Scientist: The target is molybdenum cofactor biosynthesis protein MoaE, from Chloroflexota.

Target sequence: MVEVTQDPITPDLIIDRVRGESSNGATVSFIGSLRGYSADGRRLRFAECEENQQAAEKLLREVGDEVRARWSLEDVAICHRVGRIEVGDVIMVVAIAAPHRQEAFEACQYAVDRAKENILIREVL

Starting binder: LTRAEQRRVLRRALRVGLELSEEFGPDVVTLYADREFVEIPVVVYDASAPTASEYRPVAERRVRADGGSQ

Predicted complex (target, then binder):
């Protein structure tokens, strides 16, 4: 499941989608949020993700497909916010369920790294 | 943090999550990160409840960026 949205993300719902009625063994989730300070310590007012929603969806679908193929996994969810993001809001959730812990953790790192490399967030001070 | 530093912190946090999951038994691990990856709480949950909103934390470690300017 890949979702790109302008609406607030509820991570628990994303985790539930990945776990569903599945008997998979391990679940790992990454929840990325906007904190109230920039890297240099100045207060943020908010952030903006100006990525085109269709382009971000295509990218994250490719990431999901790579994860499913490389680790032989089916239960992958990637949800990412676009538009205006308030301090404290969730920016992205990656949730992966797998038969074994190692696969879930490796896949999660890959997915988070790919998304952060390719989807830009602009901080507004 | 640079992207390279962020990747290293994330890798360490995931390794901590793996170790905690192996030690405590429950197989549900969540990482909570801000954009800067300054500190990443890693929480292991008891997932016997029917929904994720009802899971109970059973272990937590906080992984901090090392060697970076504070």
């Amino acid at each position: 499941m890949v979702e790109v949205t302008q609406d607030p993300i509820t991570p628990d719902l994303i985790i539930d989608r990945v776990r569903g009625e599945s008997s998979n063994g391990a679940t790992v989730s990454f929840i990325g949020s906007l904190r109230g300070y920039s890297a240099d310590g100045r207060r943020l007012r908010f952030a903006e993700c100006e990525e085109n929603q269709q382009a971000a969806e295509k990218l994250l679908r490719e990431v999901g497909d790579e994860v499913r193929a490389r680790w032989s996994l089916e239960d992958v969810a990637i949800c990412h916010r676009v538009g205006r993001i308030e301090v404290g809001d969730v920016i992205m959730v990656v949730a992966i369920a797998a038969p074994h812990r190692q696969e879930a953790f490796e896949a999660c790192q890959y997915a988070v790294d790919r998304a952060k490399e390719n989807i830009l967030i602009r901080e507004v001070l | 943090l640079t992207r390279a530093e962020q990747r290293r912190v994330l890798r360490r946090a995931l390794r901590v999550g793996l170790e905690l999951s192996e030690e405590f038994g429950p197989d549900v691990v969540t990482l909570y990160a801000d954009r800067e990856f300054v500190e990443i709480p890693v929480v292991v949950y008891d997932a016997s409840a029917p929904t994720a909103s009802e899971y109970r934390p059973v272990a937590e470690r906080r992984v901090r960026a090392d060697g970076g300017s504070q």

Colleague: None of these binders has been made or tested, so every structure and binding effect is a prediction.

Scientist: Do the binder swaps L18Q, R35Y, F37Y and V38E reduce affinity?

Colleague: Yes, predicted affinity drops sharply, and the binder sits differently. Its R35 had a backbone hydrogen bond to target S33 and a salt bridge to E123, whereas Y35 lies against target G25. Binder position 18 leaves target R101 and F105, and position 37 leaves F30 and K116. The starting design remains the working design.

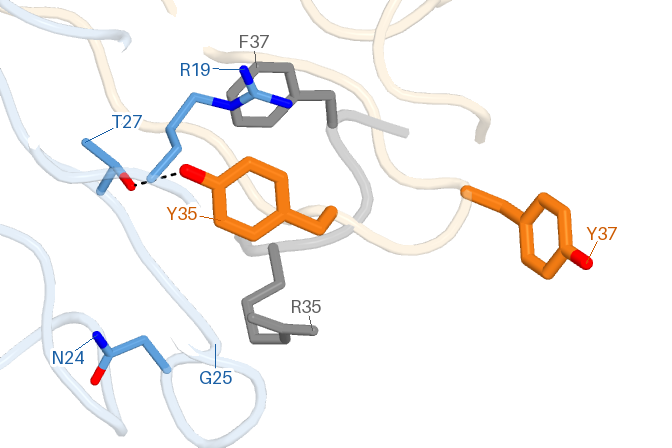
R35Y and F37Y near target R19, N24, G25 and T27, with the old binder overlaid on the mutant's pose (old side chains gray, new ones orange, target residues blue). Each close-up shows one of several predicted models, with close polar atoms joined by dashes; the text follows the consensus of the predictions, so the two can differ.

Scientist: I need something at least as good. Does L18Q with E22Q and R35H clear that bar?

Colleague: Yes, it is predicted to surpass it. Binder Q18 keeps touching target F105 and adds a hydrogen bond to Q102. Binder H35 retains the S33 backbone bond and hydrogen-bonds to target E123, K116 and the backbone of R35. These polar contacts may outweigh a looser hold on target R101, though no swap is isolated. This becomes the working design.

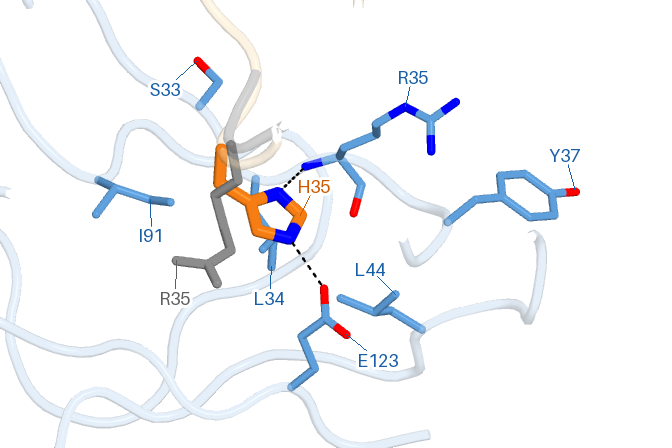
R35H among target S33, L34, R35, I91 and E123.

Scientist: Do S21D, D27E, F37M and Y55D give the target a stronger partner?

Colleague: No, a far weaker one by prediction, with no reliable placement. Previously, binder S21 and D27 held target R101, F37 lay against F30 and K116, and Y55 hydrogen-bonded to R19. Disturbing such widely separated contacts together may be too much.

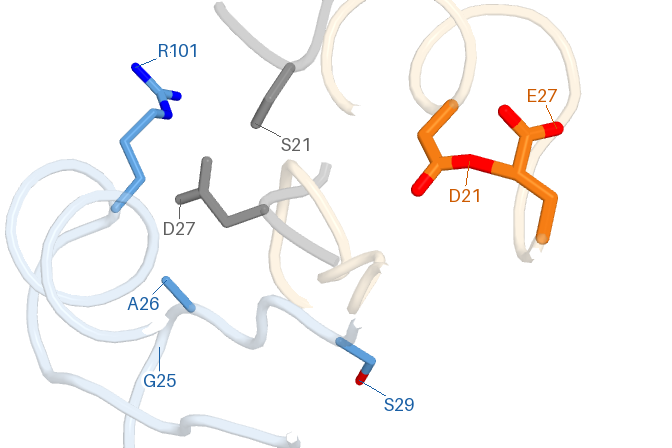
D27E and S21D overlaid on the earlier pose, near target G25, A26, S29 and R101.

Scientist: What's the verdict on Q22E, F24Y, P26E and V38I?

Colleague: Favorable: stronger predicted binding. Restored binder E22 rests against target R101 again, a sensible place for an acid. Binder I38 meets target R35 as valine did, and H35 now also packs against E123. Binder positions 24 and 26 make no lasting contact, so any contribution is unexplained. All four swaps enter the working design.

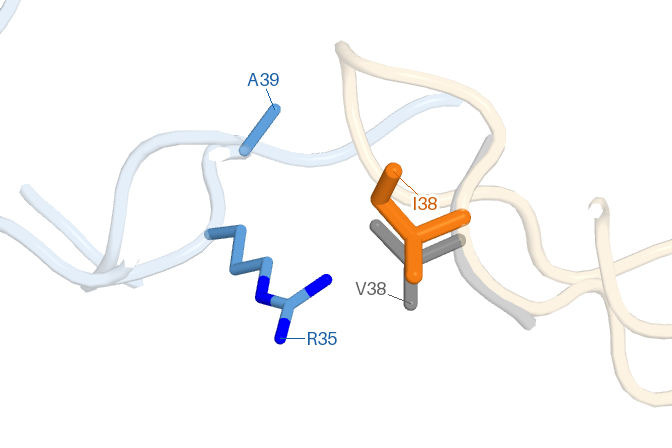
V38I beside target R35 and A39.

Scientist: Do A4E, G17A and T51N lower affinity?

Colleague: No, predicted affinity is about steady. Binder A17 adds a methyl against target F105, which glycine only grazed, but Q18 loses its bond to target Q102, perhaps offsetting that. Binder positions 4 and 51 contribute little contact either way. The working design stays.

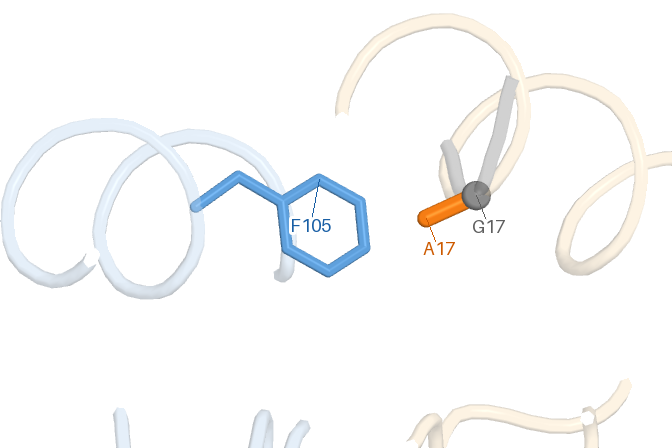
G17A beside target F105.

Scientist: Does the L10M, D27T and I38F mutant measure up to the working design?

Colleague: Yes, it roughly matches it in the predictions, without replacing it. Binder T27 trades the salt bridge with target R101 for a hydrogen bond to the G25 backbone. Binder M10 keeps target F30 and V112 but loses Q109, while F38 adds target A39. Gains and losses appear to balance.

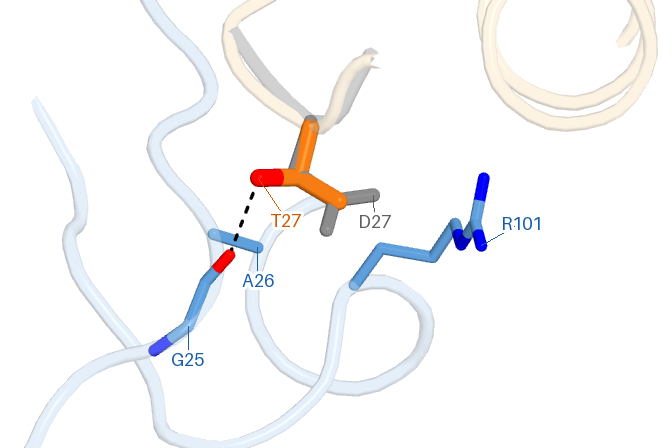
D27T near target G25, A26 and R101.

Scientist: Would R7K, E22I and A52I make a stronger partner?

Colleague: No, a much weaker one is predicted, with no dependable pose. Binder R7 lay against target D113 and E22 against R101, each facing an opposite charge, and isoleucine removes the latter pairing. Binder A52 nestled against target D12 and I15, where a branched side chain might crowd.

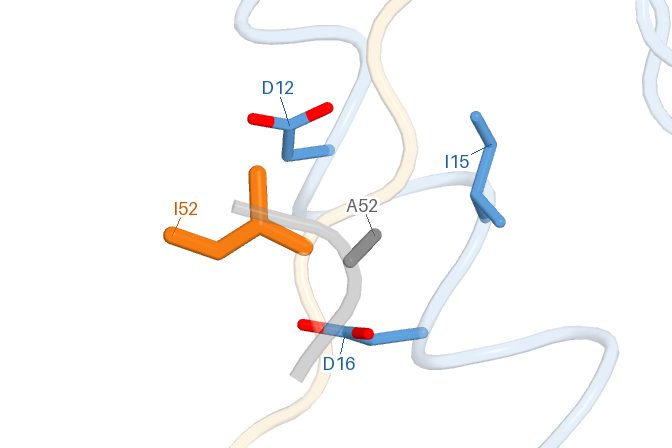
A52I overlaid on the earlier pose, beside target D12, I15 and D16.

Scientist: How does binding fare with D27S, L31M and S53P?

Colleague: Unfavorably: predicted binding is weaker. Binder S27 gives up the R101 salt bridge without gaining threonine's bond to target G25, and binder R11 slips off target Q109. Those losses may matter, since binder M31 keeps leucine's contacts, including target F30, and P53 still meets target D12.

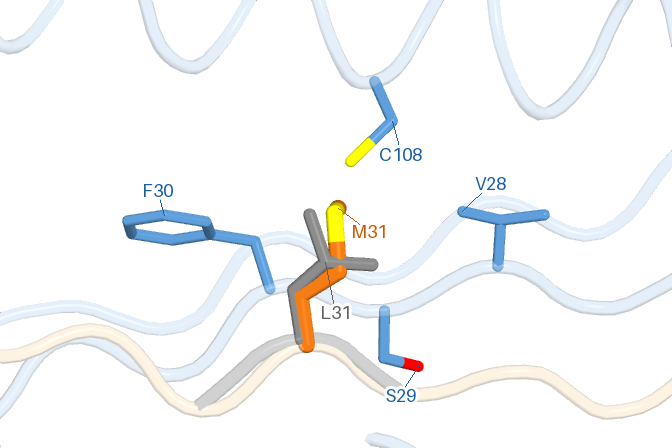
L31M near target V28, S29, F30 and C108.

Scientist: Do Q6R, R7K and V29H cost affinity?

Colleague: Yes, a great deal by prediction. Binder V29 paired its backbone with target T27 and S29 and packed against F105. Histidine loses all of that, perhaps because a larger, polar ring fits this greasy spot poorly. Binder K7 also loses target D113, and R6 finds no partner.

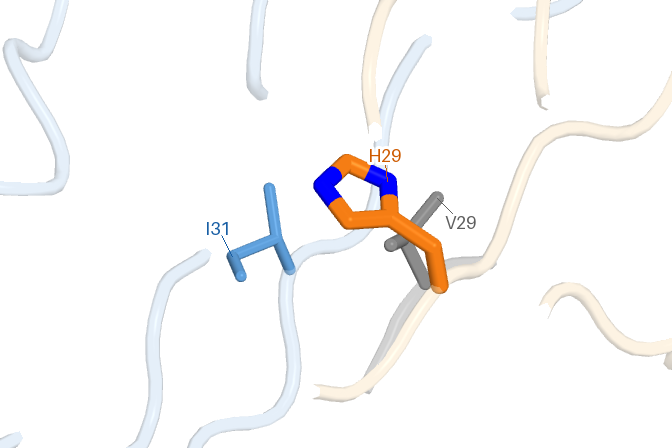
V29H near target I31, with the old binder overlaid on the mutant's pose.

Scientist: Is the R3K, R7Q and G17I mutant at least as good as the working design?

Colleague: No, it is predicted to fall far short, and its placement is uncertain. Binder R3 only brushed target K116 and E117, but R7Q removes a positive charge beside target D113. Isoleucine at binder position 17 may also be too bulky beside target F105, where alanine fitted.

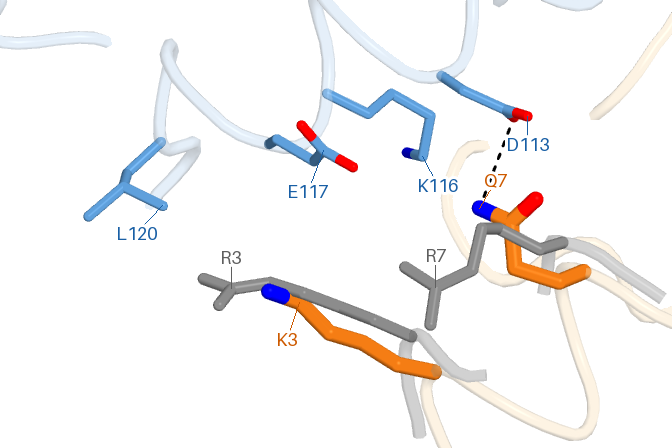
R3K and R7Q near target D113, K116, E117 and L120.

Scientist: Does the target get a stronger partner from Q6L, D34Y and E36Q?

Colleague: No, a far weaker one in the model, with no trustworthy pose. Binder D34 lay against target R35, so tyrosine removes a complementary charge. Yet E36Q should ease repulsion from target E123, and binder Q6 hardly touched the target. The old contacts explain this only partly.

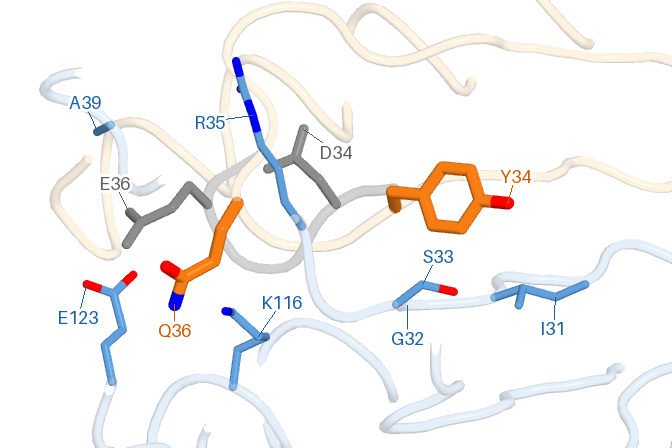
D34Y and E36Q overlaid on the earlier pose, near target S33, R35, A39 and E123.

Scientist: What's the verdict on L10F, G17I, T30D and F37S?

Colleague: Strongly unfavorable for predicted binding, with no settled pose. Binder L10 and F37 both covered target F30, and serine cannot supply that nonpolar surface. T30D puts a charge where the binder's strand met target S29 and I31. Any of the four could contribute.

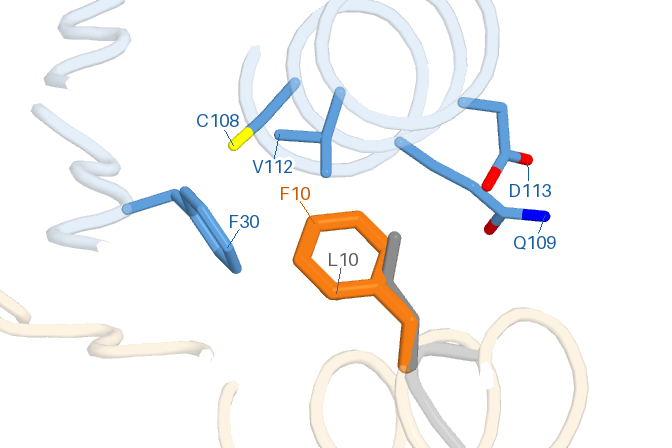
L10F overlaid on the earlier pose, near target F30, Q109 and V112.

Scientist: Do Q18R, D27T, V28T and T51N reduce affinity?

Colleague: No, computed affinity holds about level. Binder R18 bonds to target Q102 and packs against F105, just as glutamine did. Binder T27 again exchanges the R101 salt bridge for the target's G25 backbone, suggesting that the bridge is replaceable. Binder positions 28 and 51 remain marginal, and the working design is unchanged.

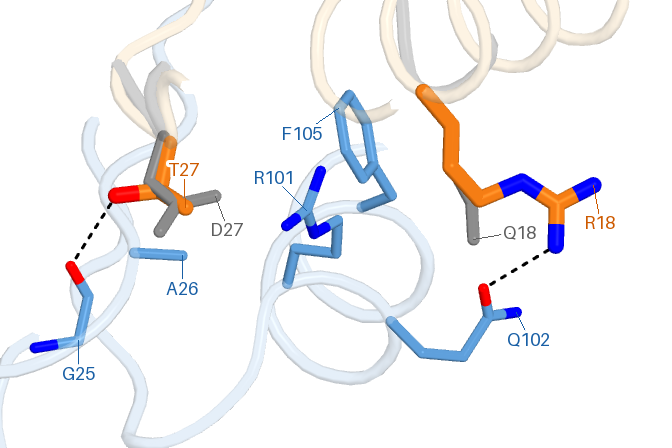
D27T and Q18R near target G25, A26, R101, Q102 and F105.

Scientist: Does R7K with V28Q and A47E reach the working design's level?

Colleague: No, predicted binding falls short. Binder K7 keeps target D113 and adds a salt bridge to E117, while Q28 gains a hydrogen bond to target T27. Binder position 47 loses only a faint touch on target R19. These contacts don't account for the decline.

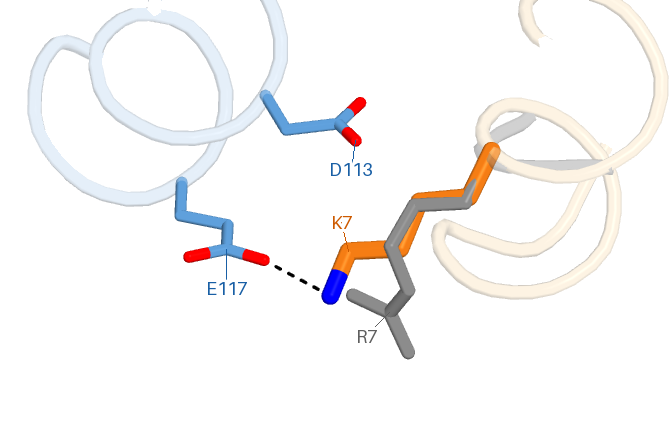
R7K beside target D113 and E117.

Scientist: Would E22I, E36L and S53I give a stronger partner?

Colleague: No, the prediction is much weaker, without a credible pose. Binder E22 faced target R101, E36 touched A39, and S53 met D12. All three become greasy near charged target residues, which may suit them poorly. Removing the acid near target E123 again fails to rescue a mutant.

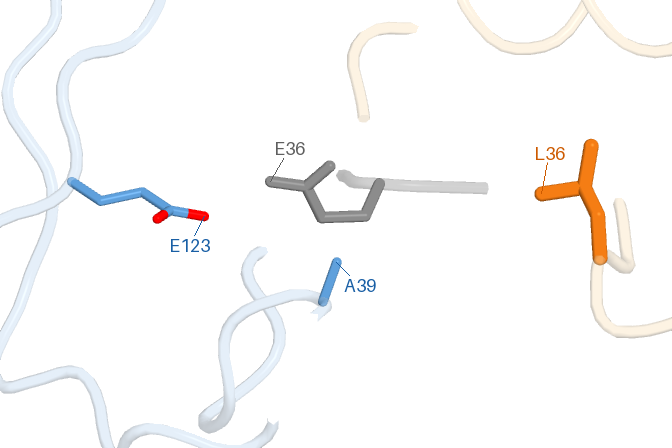
E36L overlaid on the earlier pose, near target A39 and E123.

Scientist: What happens to binding with R11N, V29F, E36M and A47W?

Colleague: It is predicted to weaken greatly. Binder F29 keeps the backbone pairing but packs against target V28 instead of F105, and binder S21 loses its hydrogen bond to target R101. New contacts from binder N11 to target Q109 and W47 to target R19 apparently don't compensate.

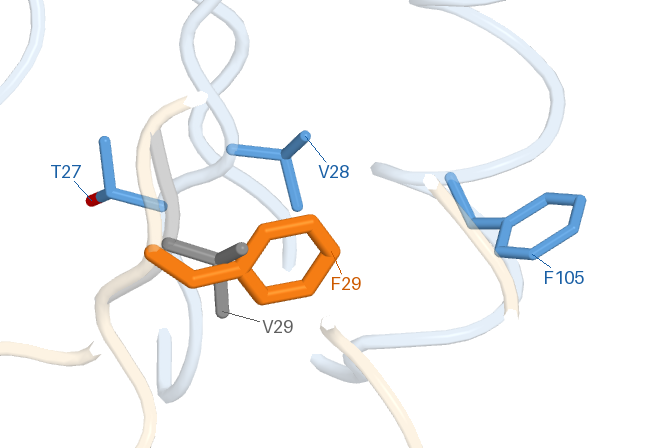
V29F near target T27, V28 and F105.

Scientist: Do V29I, L31A, Y32F and F37E lower affinity?

Colleague: Yes, steeply by prediction, leaving no convincing pose. Binder V29 and Y32 touched target F105 and I31 respectively, and their swaps are conservative. The likelier trouble is around target F30, where L31A shrinks one nonpolar neighbor and F37E replaces another with a charge.

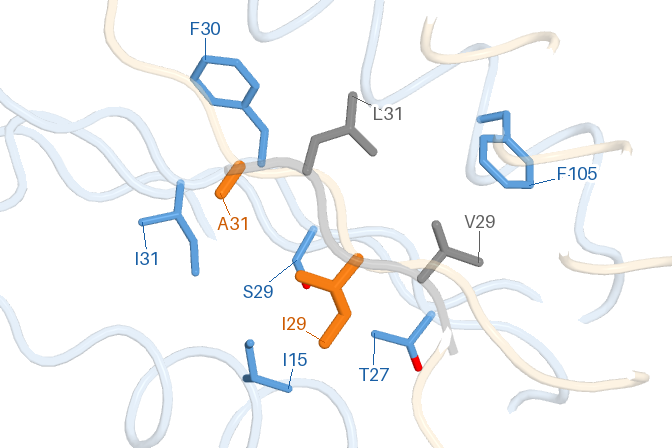
V29I and L31A overlaid on the earlier pose, near target S29, F30, I31 and F105.

Scientist: Does the L10F, E36Q, F37W and A47Y mutant clear the bar?

Colleague: No, it is predicted to miss by a wide margin. Binder F10 and W37 still cover target F30, Q36 bonds to E123, and Y47 bonds to R19. Binder R7 loses target D113 and H35 packs less against E123, but the contacts don't explain so large a drop.

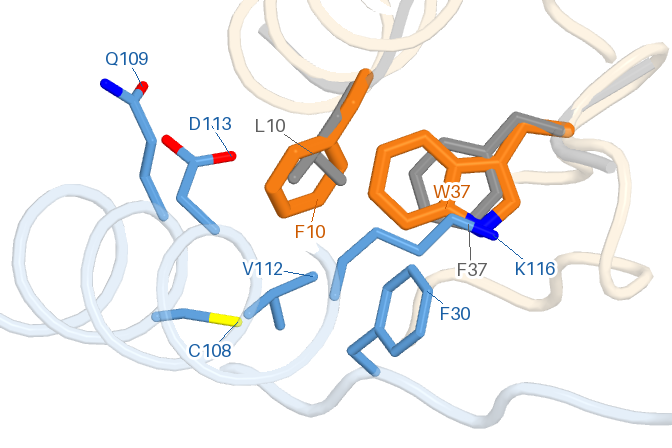
L10F and F37W near target F30, Q109, V112 and K116.

Scientist: Which design comes out best overall?

Colleague: The working design carrying L18Q, F24Y, P26E, R35H and V38I, with E22 restored. Its modelled interface is confident, and its predicted binding is far better than the starting design's.

Its sequence: LTRAEQRRVLRRALRVGQELSEEYGEDVVTLYADHEFIEIPVVVYDASAPTASEYRPVAERRVRADGGSQ

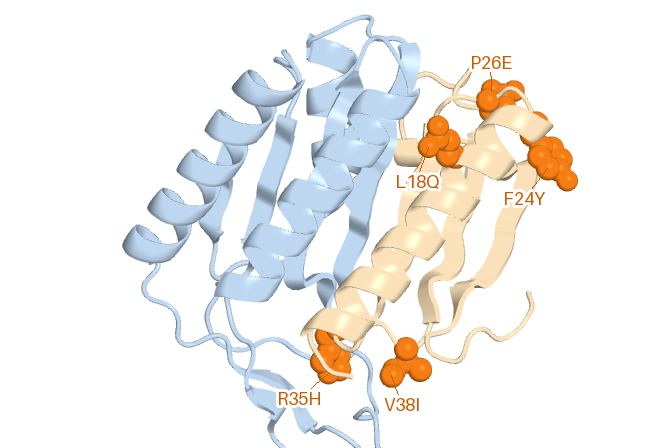
The final complex, with the target pale blue, the binder pale orange and side chains that differ from the start as orange spheres.

Scientist: So what does this target want from a binder?

Colleague: The predictions favor a strand whose backbone pairs with target T27, S29, I31 and S33 through binder positions 27, 29, 31, 33 and 35. Alongside it, they favor nonpolar cover: binder L10, L31, A33 and F37 on target F30, and L14 and V29 on target F105.

Around that core, they favor polar partners. These are binder glutamine or arginine at 18 for target Q102, S21 and E22 for R101, aspartate or threonine at 27 near G25 and A26, H35 for E123, and R7 for D113. Binder A52 and Y55 add a patch on target D12, I15, D16 and R19.

They argue against stripping the cover from target F30, large rings at binder position 10 or 29, and isoleucine at 17 or 22. Every mutant replacing binder R7, V29, E36 or F37 also fares worse, although the swaps always come in groups, so individual blame is uncertain. Extra contacts alone don't ensure better predicted binding.